User: How does a binder grip a site crowded with arginine and lysine, much of it on loops, where charged groups and exposed backbone could just as well pair with water? The target is a YlxR domain-containing protein from a Chloroflexota bacterium.

Target sequence: MTKSRHIPLRSCIACGLKIPKRQLIRIVNTEQSSVTVDIVGREPGRGAYVCRSPNCWGQVFEKGILDRTFKQRISTKDLEPIRTYYQENVARQDS

Starting minibinder, 86 residues: SGPEENFSEEVLDLVIDLFDVAMSEEDPEELLENTDDLDEEEMEEFIEYYEILLKRVKGKMRKKVQKLQKKIKKEWYKKQKKLKQQ

Modelled complex:
């Protein structure tokens, strides 16, 4: 069976750019307040999507965007794995 | 077998979109447009994976995603009827 592909689009919570969600990084919040990077994209919960751009991630960490998006206070402990992921996987290396 | 091994990535992505949209309370228009394009086999996969993930959520999240899923099925069925009438 031949079929059209569906490309789910999401908006980056920092810049609002609407692009295929596979080009964005999903941060998921469960109802029990667990906030993590969802690398595989399979976790049920409220998703927040962020461009891979350092500008967008800078805004996410500087301006409390996750707290507003998830409508909860996100502890420094919970933010640490997310910041580590950004530093190791998103921050731009030399070209 | 594992759930993701049996379903297309497009379907898995759309089920996650269902949870995202339901929890954000954003306008579901884009989601409905995407799910309306599923064929019968894809809709079966969508519902099956949705049921699997639904077991992992409770309370308000569960209610919100169930409400949106019912709307998705209703719109999909309406479109299938129109396609049959052509």
């Amino acid at each position: 069976m031949t079929k059209s592909r569906h490309i789910p689009l999401r908006s980056c919570i920092a810049c609002g750019l609407k692009i295929p969600k596979r080009q964005l990084i999903r941060i998921v919040n469960t109802e029990q307040s667990s906030v993590t990077v969802d690398i595989v994209g399979r976790e049920p919960g409220r998703g927040a999507y962020v461009c891979r751009s350092p500008n967008c991630w800078g805004q996410v960490f500087e301006k409390g965007i996750l707290d507003r998006t998830f409508k909860q206070r996100i502890s420094t402990k919970d933010l640490e794995p997310i910041r580590t992921y950004y530093q190791e996987n998103v921050a731009r290396q030399d070209s | 077998s594992g759930p993701e091994e049996n379903f297309s990535e497009e379907v898995l992505d759309l089920v996650i979109d269902l949870f995202d949209v339901a929890m954000s309370e954003e306008d579901p228009e884009e989601l409905l447009e995407n799910t309306d394009d599923l064929d019968e086999e894809e809709m079966e996969e969508f519902i099956e994976y949705y049921e699997i993930l639904l077991k992992r959520v409770k309370g308000k999240m569960r209610k919100k995603v169930q409400k949106l899923q019912k709307k998705i099925k209703k719109e999909w069925y309406k479109k299938q009827k129109k396609l049959k009438q052509q």

Model: The starting binder meets those positive charges largely with acidic side chains along its first helix. All structures and outcomes here are computed predictions, not assay results. Each mutant is compared with the template, the best design so far, and mutations are always in the binder.

User: In helix 3, Glu41 has no lasting target contact, while Glu42 forms a salt bridge with target Lys3. Is Glu41 to Ile with Glu42 to Ala predicted to enhance affinity, reduce it or be neutral?

Model: About neutral, so the template stays. Neither new residue holds a target contact, which suggests that this salt bridge contributes little.

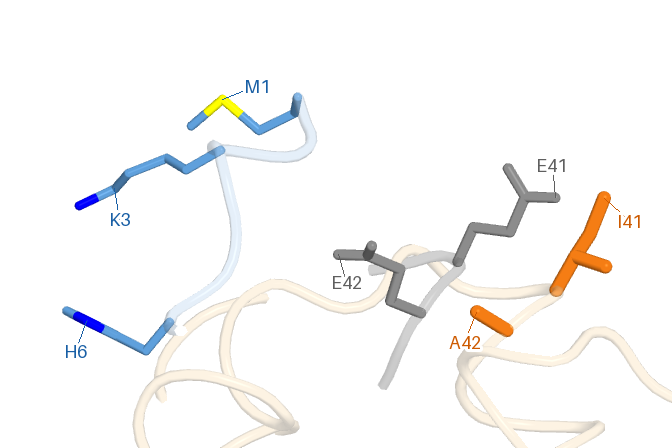
Glu41 to Ile and Glu42 to Ala, with old side chains gray, new ones orange, and target Met1, Lys3 and His6 blue. The close-ups each come from a single predicted structure, whose polar contacts are dashed; the description keeps to bonds found in a majority of the models.

User: Leu54, also in helix 3, makes no stable target contact. Does Leu54 to Ile make a better predicted binder?

Model: No, a far worse one, and it is set aside. No reliable bound arrangement emerges, and the contacts do not explain why.

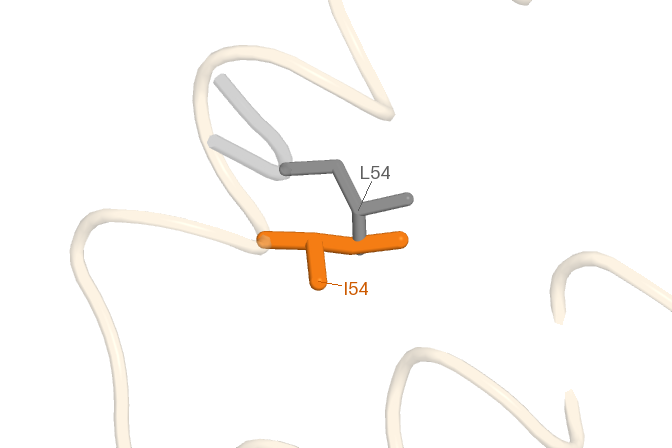
Leu54 to Ile, with no target residue near enough to draw.

User: Neighbouring Leu53 rests against target Pro44. Does the Leu53 to Gln mutant retain less predicted affinity than the template?

Model: No, it holds more and becomes the template. Gln53 still lies against Pro44, perhaps with a polar tip better suited to the charged surroundings. Helix 1 contacts also shift: binder Glu9 trades its salt bridge with target Arg22 for one with Arg42.

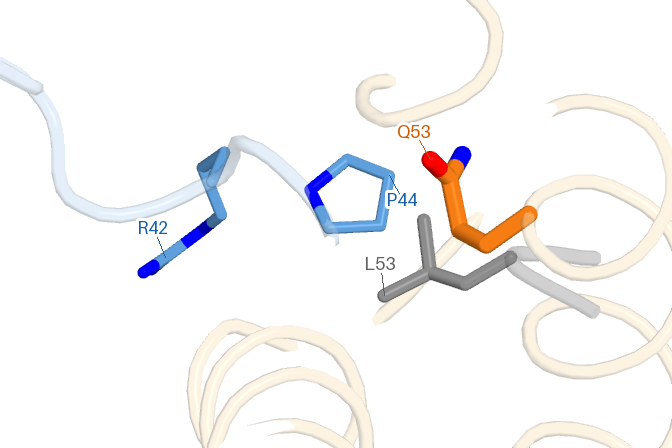
Leu53 to Gln, with target Arg42 and Pro44.

User: Asp17 in helix 1 touches target Pro8 and pairs with Arg10 and Lys21. Glu30 in helix 2 skims target His6 through Arg10. Does Asp17 to Arg with Glu30 to Leu improve modelled binding?

Model: No, it makes it far worse, leaving no dependable pose. Arginine would plausibly repel the two basic partners, though its effect cannot be separated from the leucine's.

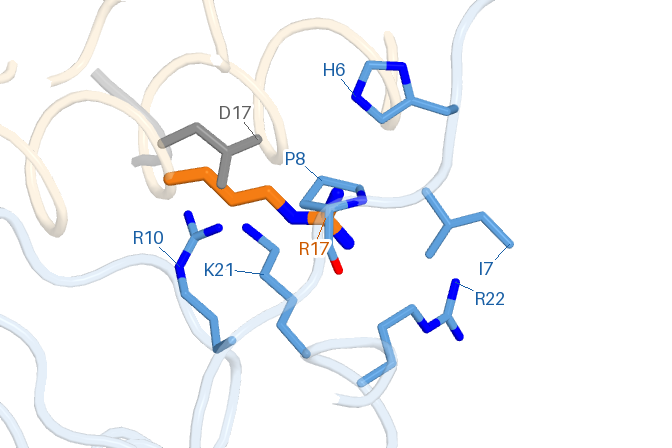
Asp17 to Arg, overlaid on the earlier pose, with target residues including Pro8, Arg10 and Lys21.

User: After Asp17 to Gly alone, removing the side chain that pairs with target Arg10 and Lys21, does predicted binding go down?

Model: Yes, it goes down, so Asp17 stays. Glycine only grazes those residues. The lost salt bridges are the likely cause, although glycine may also loosen the helix.

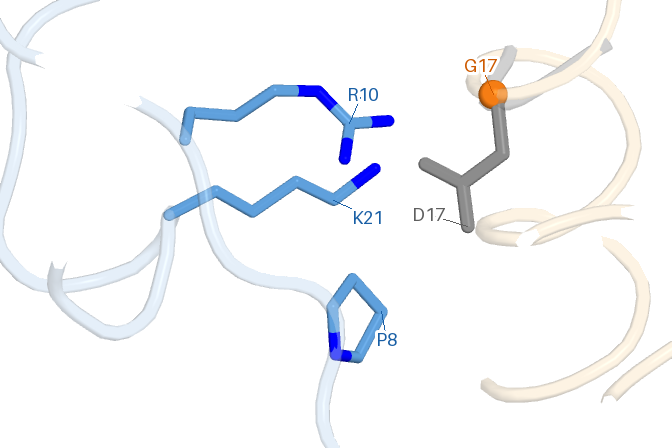
Asp17 to Gly, with target Pro8, Arg10 and Lys21.

User: In helix 1, Asp13 pairs with target Lys21 and Arg42, and Phe19 lies on target Pro44. Glu33 in helix 2 touches target His6. How is the computed effect of Asp13 to Gln, Phe19 to Asn and Glu33 to Asp classed?

Model: Strongly affinity-reducing, with no trustworthy pose. Losing both a negative charge and an aromatic contact could explain it, but no single mutation can be blamed.

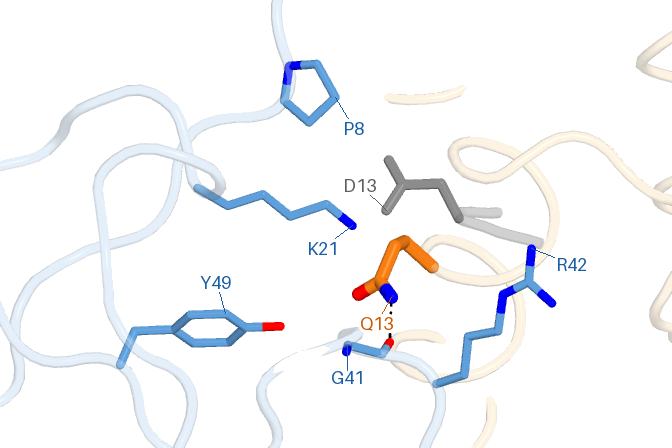
Asp13 to Gln, with target residues including Lys21, Arg42 and Tyr49.

User: Glu10 in helix 1 forms a salt bridge with target Arg5. In helix 2, Glu30 skims target His6 through Arg10, and Asp37 hydrogen-bonds through its backbone to target Arg5. Do Glu10 to Phe, Glu30 to Thr and Asp37 to Glu make a better predicted binder?

Model: Yes, and all three enter the template. Phe10 lies against target Arg5, Thr30 meets target His6 and Pro8, and Glu37 brushes target Ser4. Closer packing along this loop may outweigh the lost salt bridge, but the credit belongs to the set.

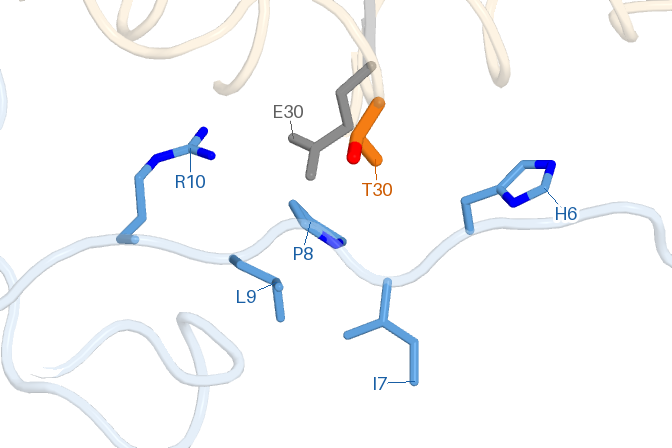
Glu30 to Thr, with target His6 through Arg10.

User: Glu33 leans on target His6. Does Glu33 to Leu retain less computed affinity than the template?

Model: No, about the same, and Glu33 is kept. Leucine touches His6 too, so this contact probably does not need a negative charge.

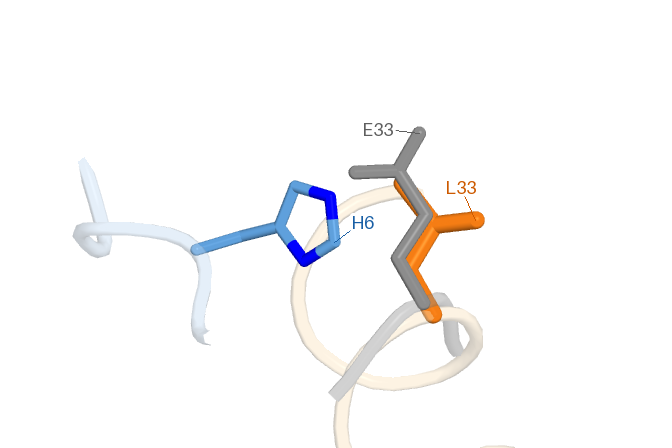
Glu33 to Leu, with target His6.

User: Leu12 in helix 1 sits against target Arg42. Does Leu12 to Met improve predicted binding?

Model: No, it is roughly neutral, and Leu12 remains. Methionine keeps the contact, suggesting that either nonpolar chain can lie along the arginine.

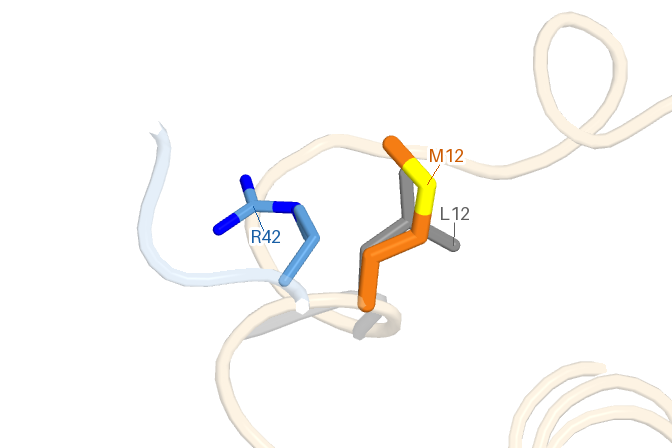
Leu12 to Met, with target Arg42.

User: Asn34 in helix 2 touches target His6 and hydrogen-bonds to its backbone, while Glu37 brushes target Ser4. After Asn34 to Thr with Glu37 to Val, does modelled binding go down?

Model: Yes, it does. Thr34 scarcely reaches His6, Val37 has no lasting partner, and binder Glu26, Thr30 and Glu33 lose packing contacts. The missing hydrogen bond may matter, as may placing two beta-branched residues in a helix.

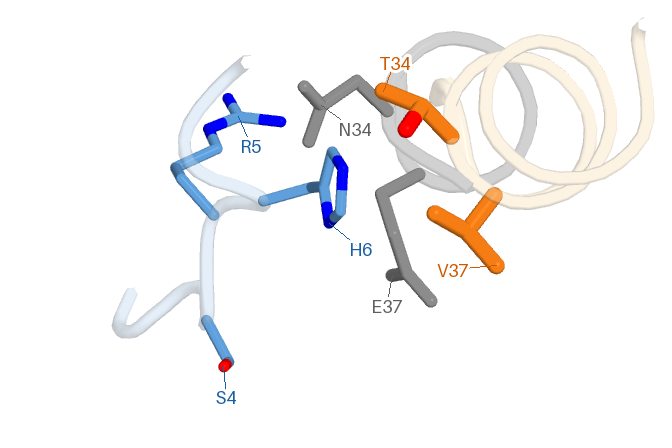
Asn34 to Thr and Glu37 to Val, with target Ser4, Arg5 and His6.

User: Glu37 only brushes target Ser4, and Leu54 still lacks a stable target contact. Which predicted category fits Glu37 to Gln with Leu54 to Ile?

Model: Affinity-enhancing, and both are carried forward. Gln37 hydrogen-bonds to the backbone of target Ser4, plausibly because an amide can donate a hydrogen where a carboxylate cannot. Binder Glu26 also gains hydrogen bonds to target Ser11. Ile54 has no steady partner, and the contacts do not explain why it is accommodated here after faring so badly in the starting design.

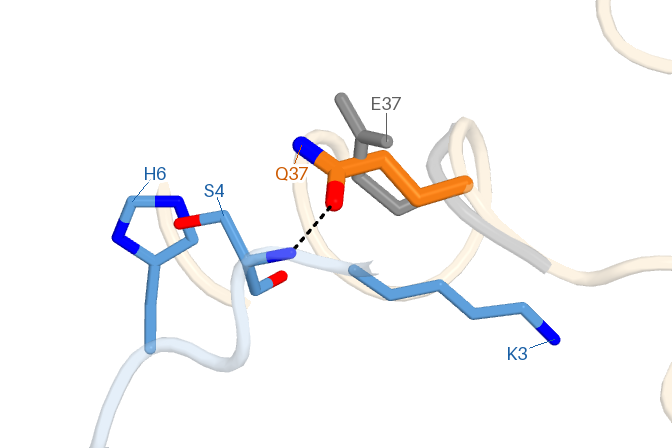
Glu37 to Gln, with target Lys3, Ser4 and His6.

User: With Leu12 against target Arg42 and Gln37 bonded to target Ser4, does Leu12 to Met plus Gln37 to Glu make a better predicted binder?

Model: No, a worse one. Met12 keeps its contact, but the Ser4 bond disappears, as do those from binder Glu26 to target Ser11. Since Met12 alone is neutral in an earlier template, losing the amide is the likelier cause.

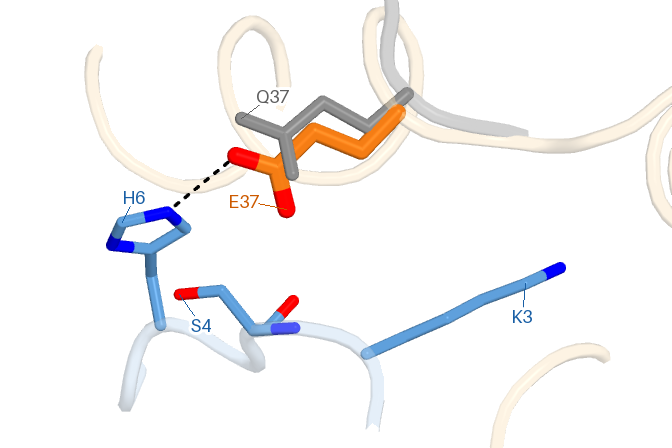
Gln37 to Glu, with target Lys3, Ser4 and His6.

User: Glu33 touches target His6, and Asp39, in a binder loop, pairs with target Lys3. Does Glu33 to Leu with Asp39 to Ser retain less expected affinity?

Model: No, much the same, so the template stands. Leu33 keeps the His6 contact, while Ser39 hardly reaches Lys3. Again, a salt bridge to this lysine seems dispensable.

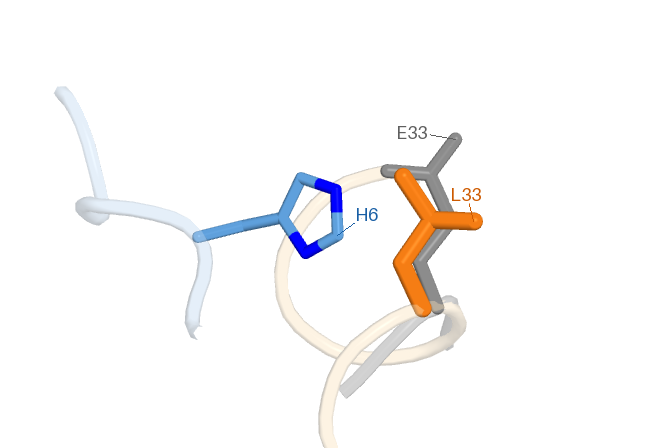
Glu33 to Leu, with target His6.

User: Val11 in helix 1 has no regular target contact. In the binder's loops, Asp27 hydrogen-bonds to the backbone of target Leu9, and Asp39 pairs with target Lys3. Do Val11 to Ile, Asp27 to Gly and Asp39 to Ser improve computed binding?

Model: No, they make it far worse. Neither Ile11 nor Gly27 holds the target, Ser39 grazes Lys3, and binder Met23 and Glu26 lose hydrogen bonds. Ser39 is tolerated in the previous mutant, so I suspect that glycine unmoors its loop, though Ile11 may contribute.

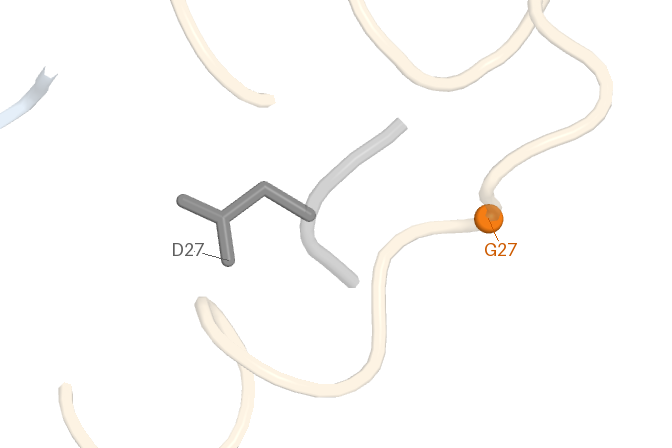
Asp27 to Gly, with the old binder overlaid on the new pose and no target residue near enough to draw.

User: Pro28 in helix 2 and Gln85 in helix 4 lack steady target contacts, while Gln37 bonds to target Ser4. After Pro28 to Lys, Gln37 to Glu and Gln85 to Asn, does predicted binding go down?

Model: Yes, sharply, and no convincing pose remains. Losing the Gln37 amide probably contributes, and Pro28 may help shape the start of its helix, but neither effect is isolated here.

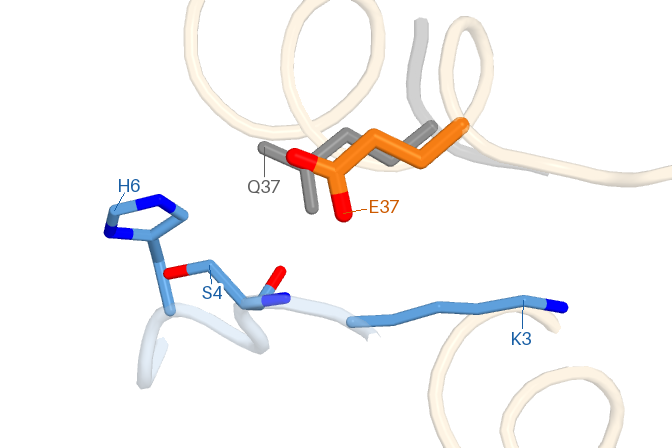
Gln37 to Glu, overlaid on the earlier pose, with target Lys3, Ser4 and His6.

User: Phe10 lies on target Arg5, Asp17 pairs with target Arg10 and Lys21, and Met61 in helix 4 contacts target Glu31 and Gly45. How do the predictions class Phe10 to Leu, Asp17 to Asn and Met61 to Asn together?

Model: Strongly affinity-reducing, and the binder cannot be placed reliably. That fits a need for negative charge at position 17, although two packing residues change as well.

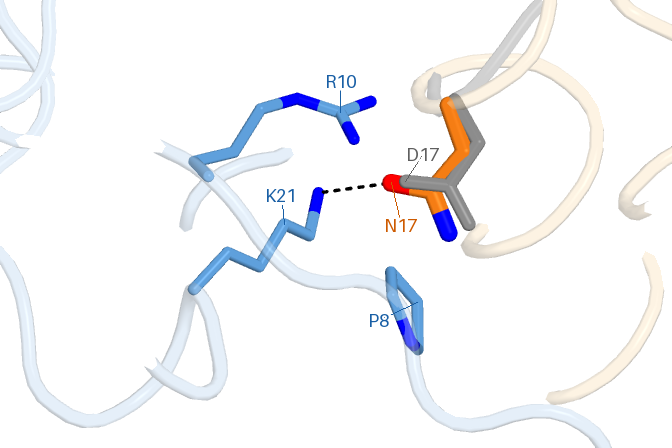
Asp17 to Asn, with target Pro8, Arg10 and Lys21.

User: Phe19 rests on target Pro44, loop residue Glu26 touches target Arg10 and hydrogen-bonds to Ser11, and Glu33 meets target His6. Do Phe19 to Leu, Glu26 to Lys and Glu33 to Lys make a better modelled binder?

Model: No, a far worse one. Leu19 hardly reaches Pro44, neither lysine finds a stable partner, and binder Asp20 loses its salt bridge to target Arg10. Repulsion from the basic site and the missing aromatic ring are both plausible causes.

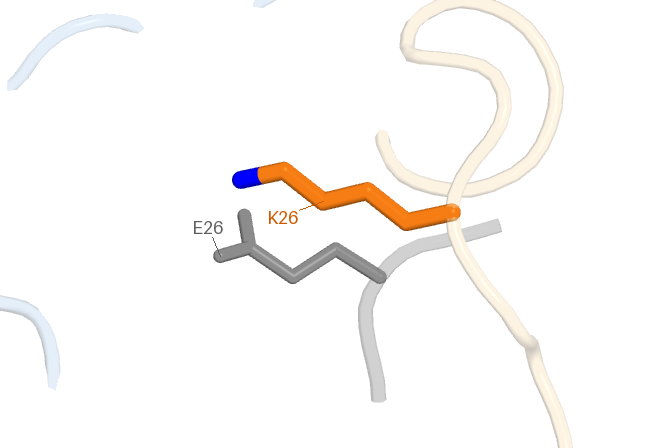
Glu26 to Lys, with the old binder overlaid on the new pose and no target residue near enough to draw.

User: Which design comes out best overall?

Model: The one carrying Glu10 to Phe, Glu30 to Thr, Asp37 to Gln, Leu53 to Gln and Leu54 to Ile. It is predicted to bind far better than the start, with a confidently modelled interface.

Final sequence: SGPEENFSEFVLDLVIDLFDVAMSEEDPETLLENTDQLDEEEMEEFIEYYEIQIKRVKGKMRKKVQKLQKKIKKEWYKKQKKLKQQ

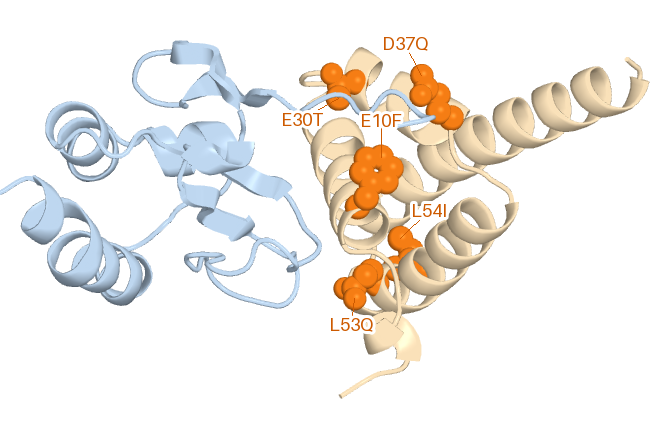
The final complex, with the target pale blue, the binder pale orange and side chains that differ from the start as orange spheres.

User: What does this target want from a binder?

Model: The predictions favor an acidic face on helix 1, where Asp13, Asp17 and Asp20 between them pair with target Arg10, Lys21, Arg22, Arg26 and Arg42. The evidence is most direct for Asp17. Around that face they favor packing: Phe10 on target Arg5, leucine or methionine at 12 on target Arg42, Thr30 on target His6 and Pro8, and Phe19 and Gln53 on target Pro44.

They also favor hydrogen bonds to the target's backbone, from acidic Glu26 and Asp27 and the amides of Asn34 and Gln37. Individual salt bridges to target Lys3 appear optional, and binder position 33 accepts glutamate or leucine.

They disfavor removing Asp17 and, judging from combined mutations, adding positive charge at the interface, shrinking Phe19, or placing glycine at 27 or glutamate at 37. Even a conservative change without target contact, as at position 54, needs checking in each template.